The target is a phage-related protein from Bacillus.

Target sequence: MIKIELINAKGEKETHTQSFINTRKFRSVLEFAAKVEDESNPLSELEQLDEMIMLVANLFDTDAVTFDTILDGVEGSKIAEVLQEIIGDVVGQKETQVQKEENRTELKKTVAKKKK

Starting binder: SEEELEDRRIESMSEEELEEELLKFFDEFDRLEEEYEEAIKKISIAIGSLSSDKEVLRNNMRNAIGLSSEMRKTNRYGNRLMRRYREFVAENQ

A model of the two together, with the target as the first chain:
């Protein structure tokens, strides 16, 4: 599940969620990551930001989340962090880090038992 | 394929070799994680300050994306090691 908080034209906060990220949406995130990592054709800072906004807009099925509503509804000082967090949530960044720590704990317990 | 060669290498490891390889994996993951968190921190700093380096925000956003991808790749390797290691542990129960 991903979510985004937007300020609408009336100045009111709206929270939008997308619980189901289908394989096409997931694939588009991976394709963007590969494009950014390709040093042979680097994006400018503005190009990268614009492509991240468009990518995130397409992750939500609701028509309320678009390139323009993100551009207008997210503070400029926070936009990079907001987009980065949503992309991280789609690719399971937190789950990956948690899984690694769970495996480390399991190994430590198993090794400790063998030494007894 | 590269994956097939890696799987055969993992299959040939003893329980002790798997433990040592897992420790190496955790060290590598910790290094990547530290670099990732530093990139995130620099994104926050770049937004909140006047910077003389025009490329700081772009570079750290790109670094965060690349490190996240590398951590996922490295974690898949670690999960394959753990899966094999659990087979030894299960046989000893």
């Amino acid at each position: 599940m991903i979510k985004i908080e937007l300020i609408n034209a009336k100045g009111e906060k709206e929270t939008h969620t997308q619980s189901f990220i289908n394989t096409r949406k997931f694939r588009s995130v991976l394709e963007f990551a590969a494009k950014v990592e390709d040093e042979s054709n680097p994006l400018s800072e503005l190009e990268q930001l614009d492509e991240m906004i468009m990518l995130v807009a397409n992750l939500f099925d609701t028509d309320a989340v678009t390139f323009d509503t993100i551009l207008d509804g997210v503070e400029g000082s926070k936009i990079a962090e907001v987009l980065q967090e949503i992309i991280g949530d789609v690719v399971g960044q937190k789950e990956t880090q948690v899984q690694k720590e769970e495996n480390r704990t399991e190994l430590k317990k198993t090794v400790a038992k063998k030494k007894k | 394929s590269e994956e097939e060669l890696e799987d055969r290498r993992i299959e040939s490891m003893s329980e002790e070799e798997l433990e040592e390889e897992l420790l190496k994996f955790f060290d590598e993951f910790d290094r990547l994680e530290e670099e990732y968190e530093e990139a995130i921190k620099k994104i926050s700093i770049a937004i909140g300050s006047l910077s003389s380096d025009k490329e700081v925000l772009r570079n750290n956003m790109r670094n965060a994306i690349g490190l996240s991808s590398e951590m996922r790749k490295t974690n898949r390797y670690g999960n394959r090691l753990m899966r094999r290691y659990r087979e030894f542990v299960a046989e000893n129960q």

All structures and changes in binding were predicted by computation, and none was confirmed by measurement.

The first variant modeled was F25Y+F26L, in binder helix 2, and it appeared to leave binding about the same. Y25 traded packing on target K100 for a hydrogen bond to N103, while the smaller L26 kept target K100 and R104 but no longer reached N103. Gains and losses may have canceled, and the starting binder remained the working design.

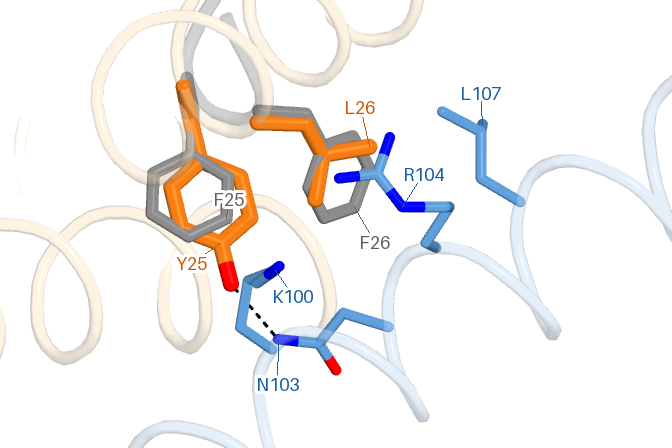
F25Y and F26L beside target K100, N103, R104 and L107, with old side chains gray, new ones orange and target residues blue. In every panel, a dashed line is a polar contact in that particular model; the text counts only contacts that most of the models share.

Variant R58K+I65V, in helix 3, had far lower predicted affinity than the working design. R58 had hydrogen-bonded to the backbone of target L43, and I65 had rested against target A33 and V36. Neither replacement held a steady contact, suggesting that reach mattered even when charge and hydrophobic character were conserved.

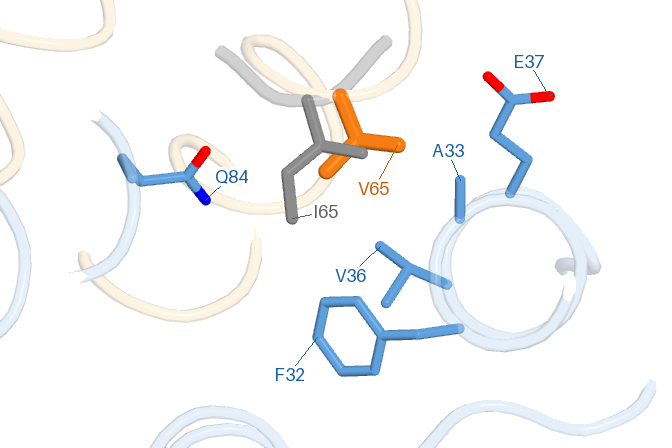
I65V with target F32, A33, V36, E37 and Q84.

With L22N+R62N+G66S, predicted binding suffered severely. L22 in helix 2 had packed against target L107, while in helix 3, R62 had lain on target V36 and G66 had grazed E37. The variant could not be placed reliably, so the loss of nonpolar packing is only a possible cause.

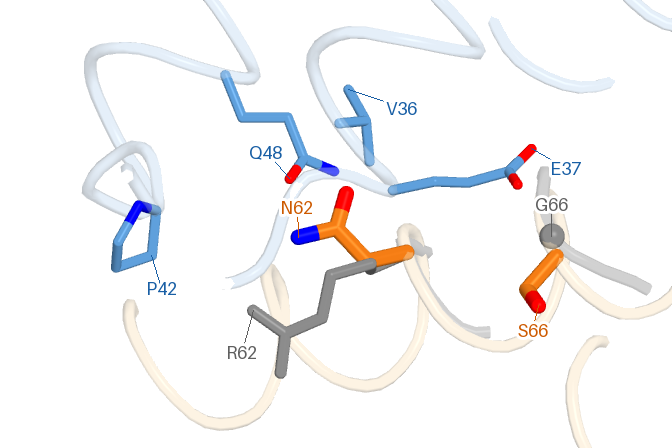
R62N and G66S laid onto the earlier design's pose, near target V36, E37, P42 and Q48.

Modeling E15I+F26L, both in helix 2, indicated greatly impaired binding. Isoleucine removed the charge behind E15's salt bridge to target K114, and no trustworthy pose emerged. Since F26L had been tolerated alongside F25Y, E15I was the likelier culprit, though it was not tested alone.

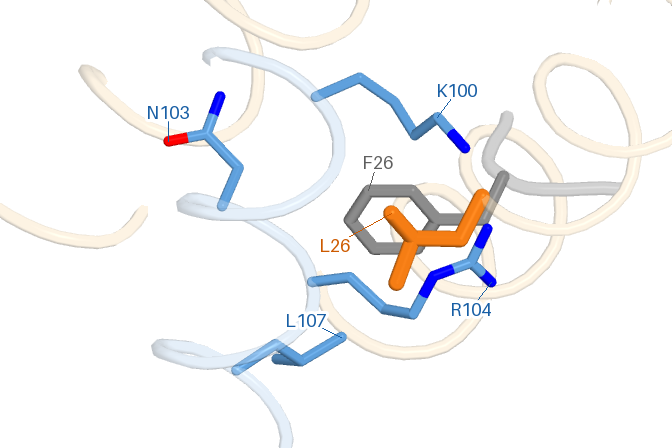
F26L laid onto the earlier design's pose, beside target K100, N103, R104 and L107.

Variant E19H+L22K showed a steep drop in computed affinity. In helix 2, E19 had paired with target K114 and touched V111, and L22 had covered target L107. The new binding geometry was uncertain, but removing an acid and adding a lysine plausibly suited this basic and hydrophobic stretch poorly.

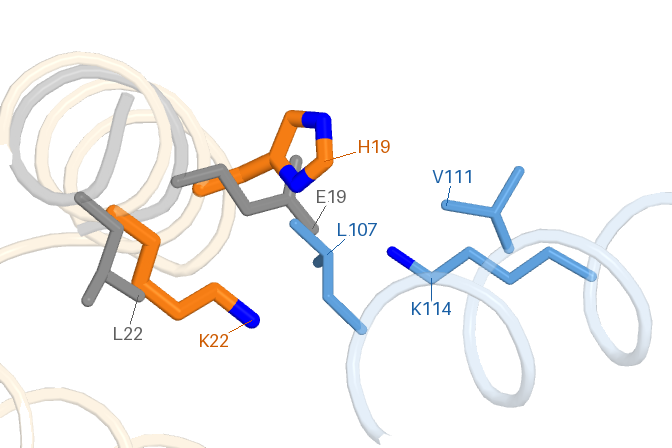
E19H and L22K with target L107, V111 and K114.

As for I47L+M71S, predicted binding was far weaker. I47 in helix 2 had sat against target S77 and A80, whereas M71 in helix 3 had only brushed target Q93 and T96. Without a dependable pose, the contacts could not show which swap did the damage.

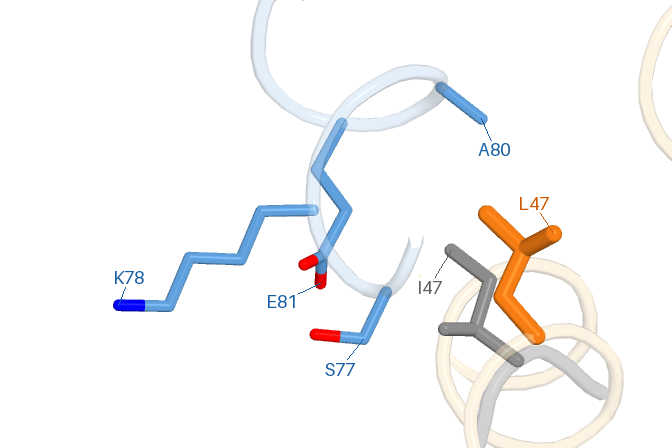
I47L laid onto the earlier design's pose, with target S77, K78, A80 and E81.

The next model carried R58H+N79Q, in helix 3, and appeared to bind less well. H58 lost the hydrogen bond to the backbone of target L43 and merely skimmed Q48, while Q79 switched its hydrogen bond from target N103 to Q99. Like lysine earlier, histidine may have lacked arginine's reach.

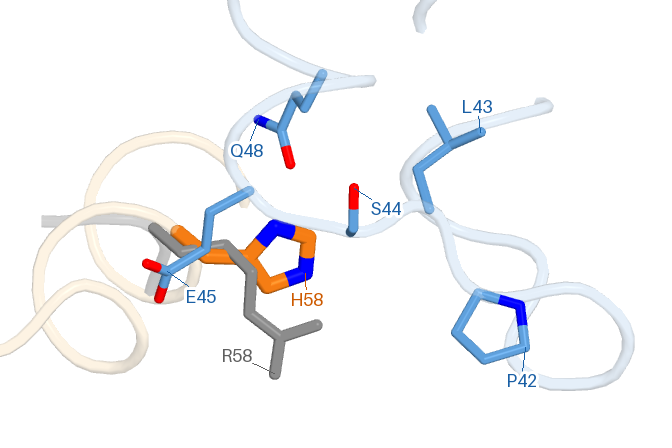
R58H beside target P42, L43, S44, E45 and Q48.

Variant F25Y+I65F increased predicted affinity and became the working design. Where I65 had touched target A33 and V36, the phenyl ring also reached F32 and I87. Y25 again hydrogen-bonded to target N103, and binder E55 and L57 gained backbone hydrogen bonds with target E45. Fuller coverage of the hydrophobic patch was a likely contributor, although neither swap was isolated.

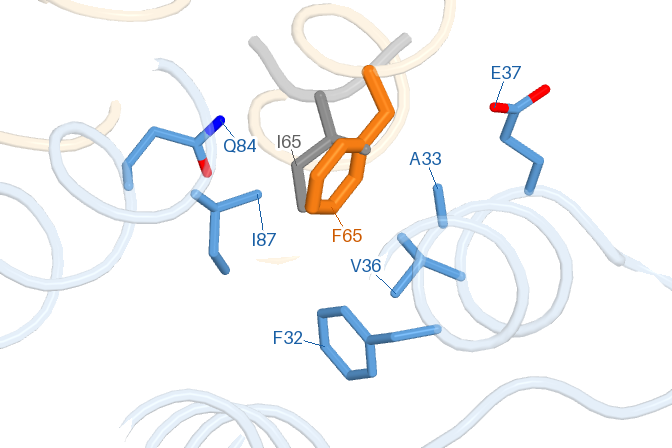
I65F among target F32, A33, V36, E37, Q84 and I87.

With L22M+R62K, predicted binding was essentially unaffected, and the swaps were not kept. M22 still lay against target L107, and K62 preserved arginine's contact with target E37 and its salt bridge to E39. Both positions seemed to accept a side chain of similar character.

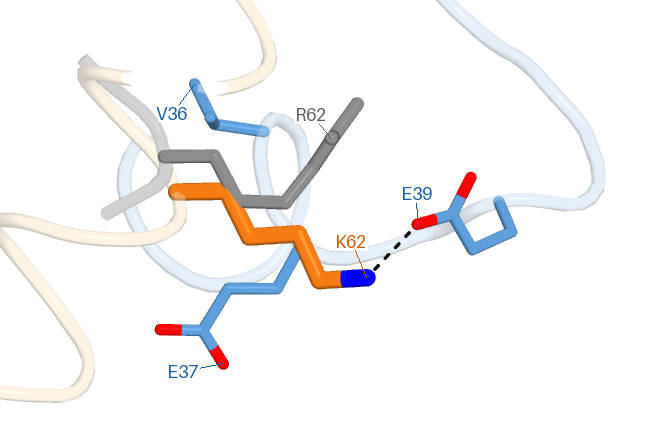
R62K with target V36, E37 and E39.

When E15P+F29M was modeled in helix 2, it appeared to impair binding. P15 gave up the salt bridge to target K114. F29 had spread across target T96, Q97 and K100, but methionine retained only K100, and binder E33 lost its hydrogen bond to target Q97. Either swap could have been responsible.

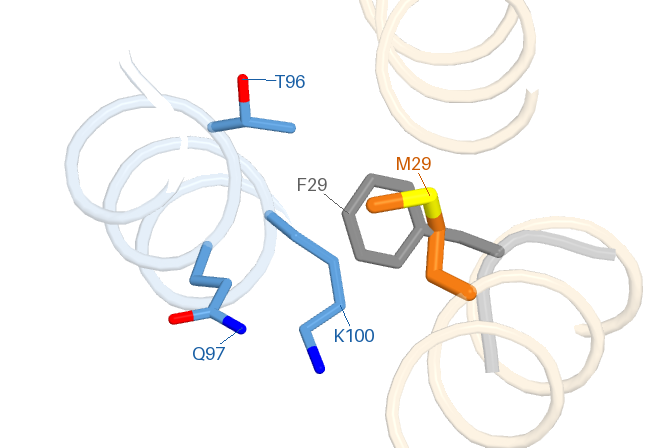
F29M against target T96, Q97 and K100.

Variant E19F+G78A+Y85F had lower computed affinity than the working design. F19 exchanged a salt bridge with target K114 for packing on L107 and V111. In helix 3, F85 kept tyrosine's contacts with target L107 and T110, while A78 lost glycine's faint touch on target N103. Binder Y25 also lost its bond to that residue, so the added packing apparently did not repay the missing polar contacts.

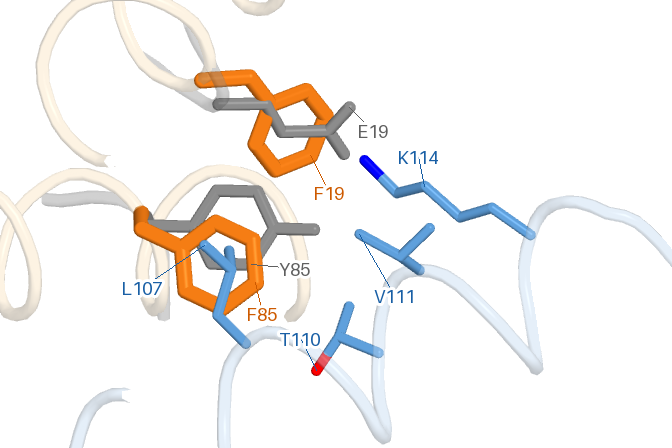
E19F and Y85F with target L107, T110, V111 and K114.

In the case of F26I+M82F, predicted binding suffered. F26 had spanned target K100, N103, R104 and L107, whereas I26 met only R104. F82 in helix 3 added target L107 to methionine's contacts with N103 and E106. Isoleucine, which branches close to the backbone, may have fitted position 26 less well than leucine had.

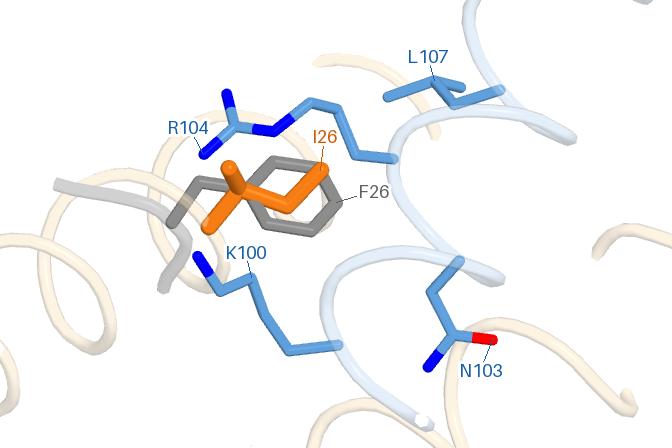
F26I beside target K100, N103, R104 and L107.

Modeled next was K54G+S69R, which appeared to enhance binding and was carried forward. In the loop before helix 3, K54 had hardly reached target E45, whereas G54 made a backbone hydrogen bond with target Q48. Binder L57 and R58 also engaged Q48, as the backbone bonds to target E45 disappeared. In helix 3, S69 had lacked a stable partner, but R69 formed a salt bridge with target E37. A more pliable loop, the new charge pair or both could explain the gain.

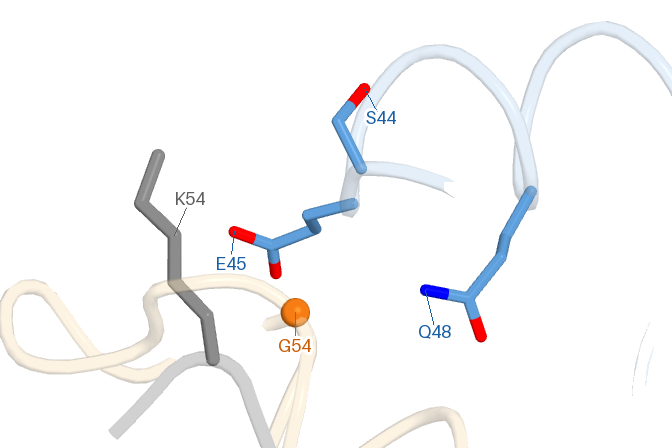
K54G near target S44, E45 and Q48, with the old binder laid onto the new pose.

Variant L22F+I43V+A46L, all in helix 2, decreased predicted affinity. F22 stayed on target L107, but V43 barely reached target A80, where isoleucine had packed against both A80 and Q84. L46 found no lasting partner, and binder G54, L57 and R58 lost their recently gained contacts with target Q48. This end of the interface may have loosened.

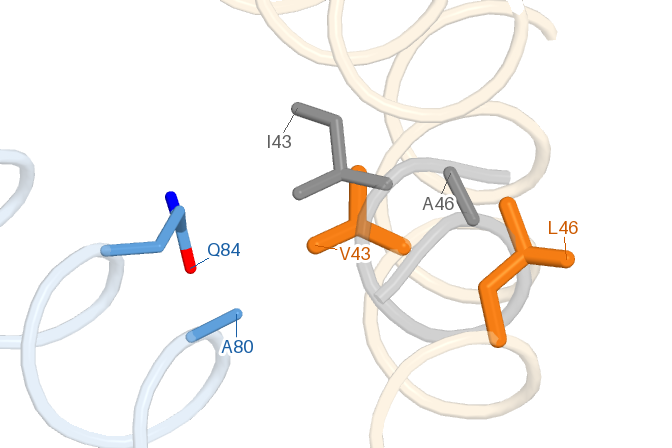
I43V and A46L with target A80 and Q84.

With Y25F+F65E, predicted binding suffered heavily. F25 remained on target K100 but could not hydrogen-bond to N103. E65 kept target V36 and bonded to Q84, yet abandoned F32, A33 and I87. Putting a carboxylate in place of a ring at this hydrophobic patch was probably the larger cost.

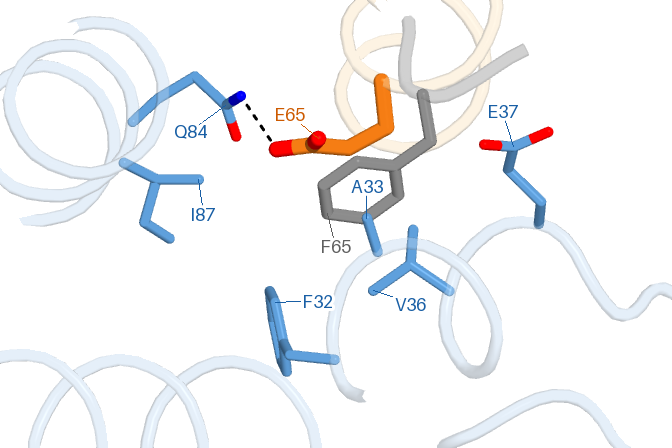
F65E among target F32, A33, V36, E37, Q84 and I87.

The model of F26L+S44G+M61I pointed to stronger binding, and this became the working design. L26 kept target K100 and R104 while binder L23 took up contact with target L107. G44 in helix 2 stayed marginal, as serine had been, and I61 in helix 3 matched methionine's packing on target F32, V36 and M52. These local contacts did not explain the gain, though binder R62 and R72 acquired hydrogen bonds to the backbones of target V36 and V91, respectively.

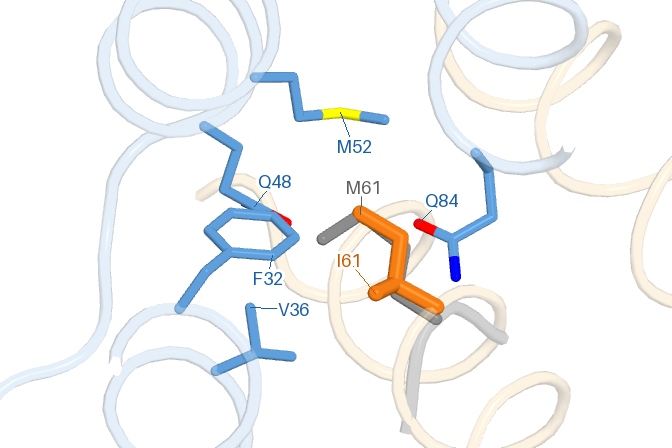
M61I with target F32, V36, Q48, M52 and Q84.

Variant I40V+R62K roughly matched the working design in predicted affinity and was not adopted. In helix 2, V40 retained target E81 but let go of Q84 and E85. K62 stayed against target E37 without arginine's bond to the V36 backbone, and binder F65 picked up target V29. The lost contacts seemed dispensable or compensated.

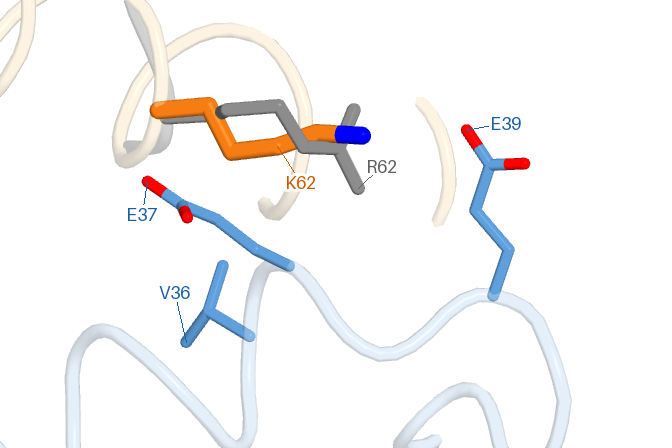
R62K near target V36, E37 and E39.

The best design overall carried F25Y+F26L+S44G+K54G+M61I+I65F+S69R. It was predicted to bind far better than the start, with a confidently modeled interface.

Final binder: SEEELEDRRIESMSEEELEEELLKYLDEFDRLEEEYEEAIKKIGIAIGSLSSDGEVLRNNIRNAFGLSREMRKTNRYGNRLMRRYREFVAENQ

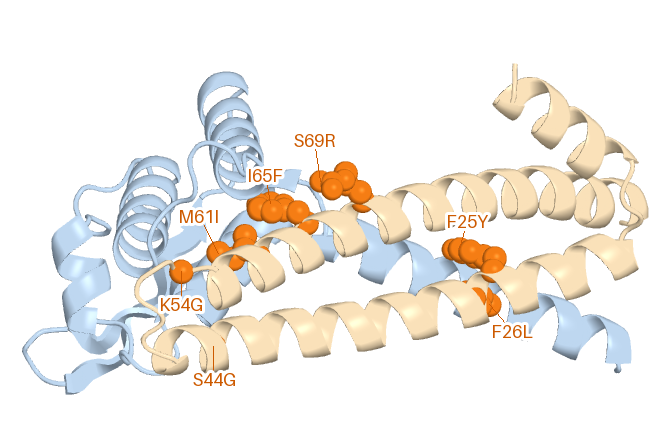
The whole final complex, with the target pale blue, the binder pale orange and side chains that differ from the start as orange spheres.

Taken together, the predictions favor a binder that covers the target's hydrophobic patch of F32, A33, V36, M52 and I87 with phenylalanine at 65 and isoleucine or methionine at 61. Around it, they favor R58 reaching the backbone of target L43, G54 beside target Q48, R69 paired with target E37, and arginine or lysine at 62. Isoleucines at binder positions 43 and 47 cover target A80.

Along the target's C-terminal helix, they favor acids at binder positions 15 and 19 facing K114, leucine or methionine at 22 against L107, tyrosine at 25 bonding to N103, and phenylalanine at 29 with leucine or phenylalanine at 26 around K100. Binder D30, E33 and R86 supply further salt bridges but were never varied.

The predictions disfavor a smaller or charged residue at binder position 65, shorter side chains at 43 or 58, polar ones at 22, and removal of the acids at 15 or 19. Because every variant combined swaps, these preferences for individual positions remain inferences.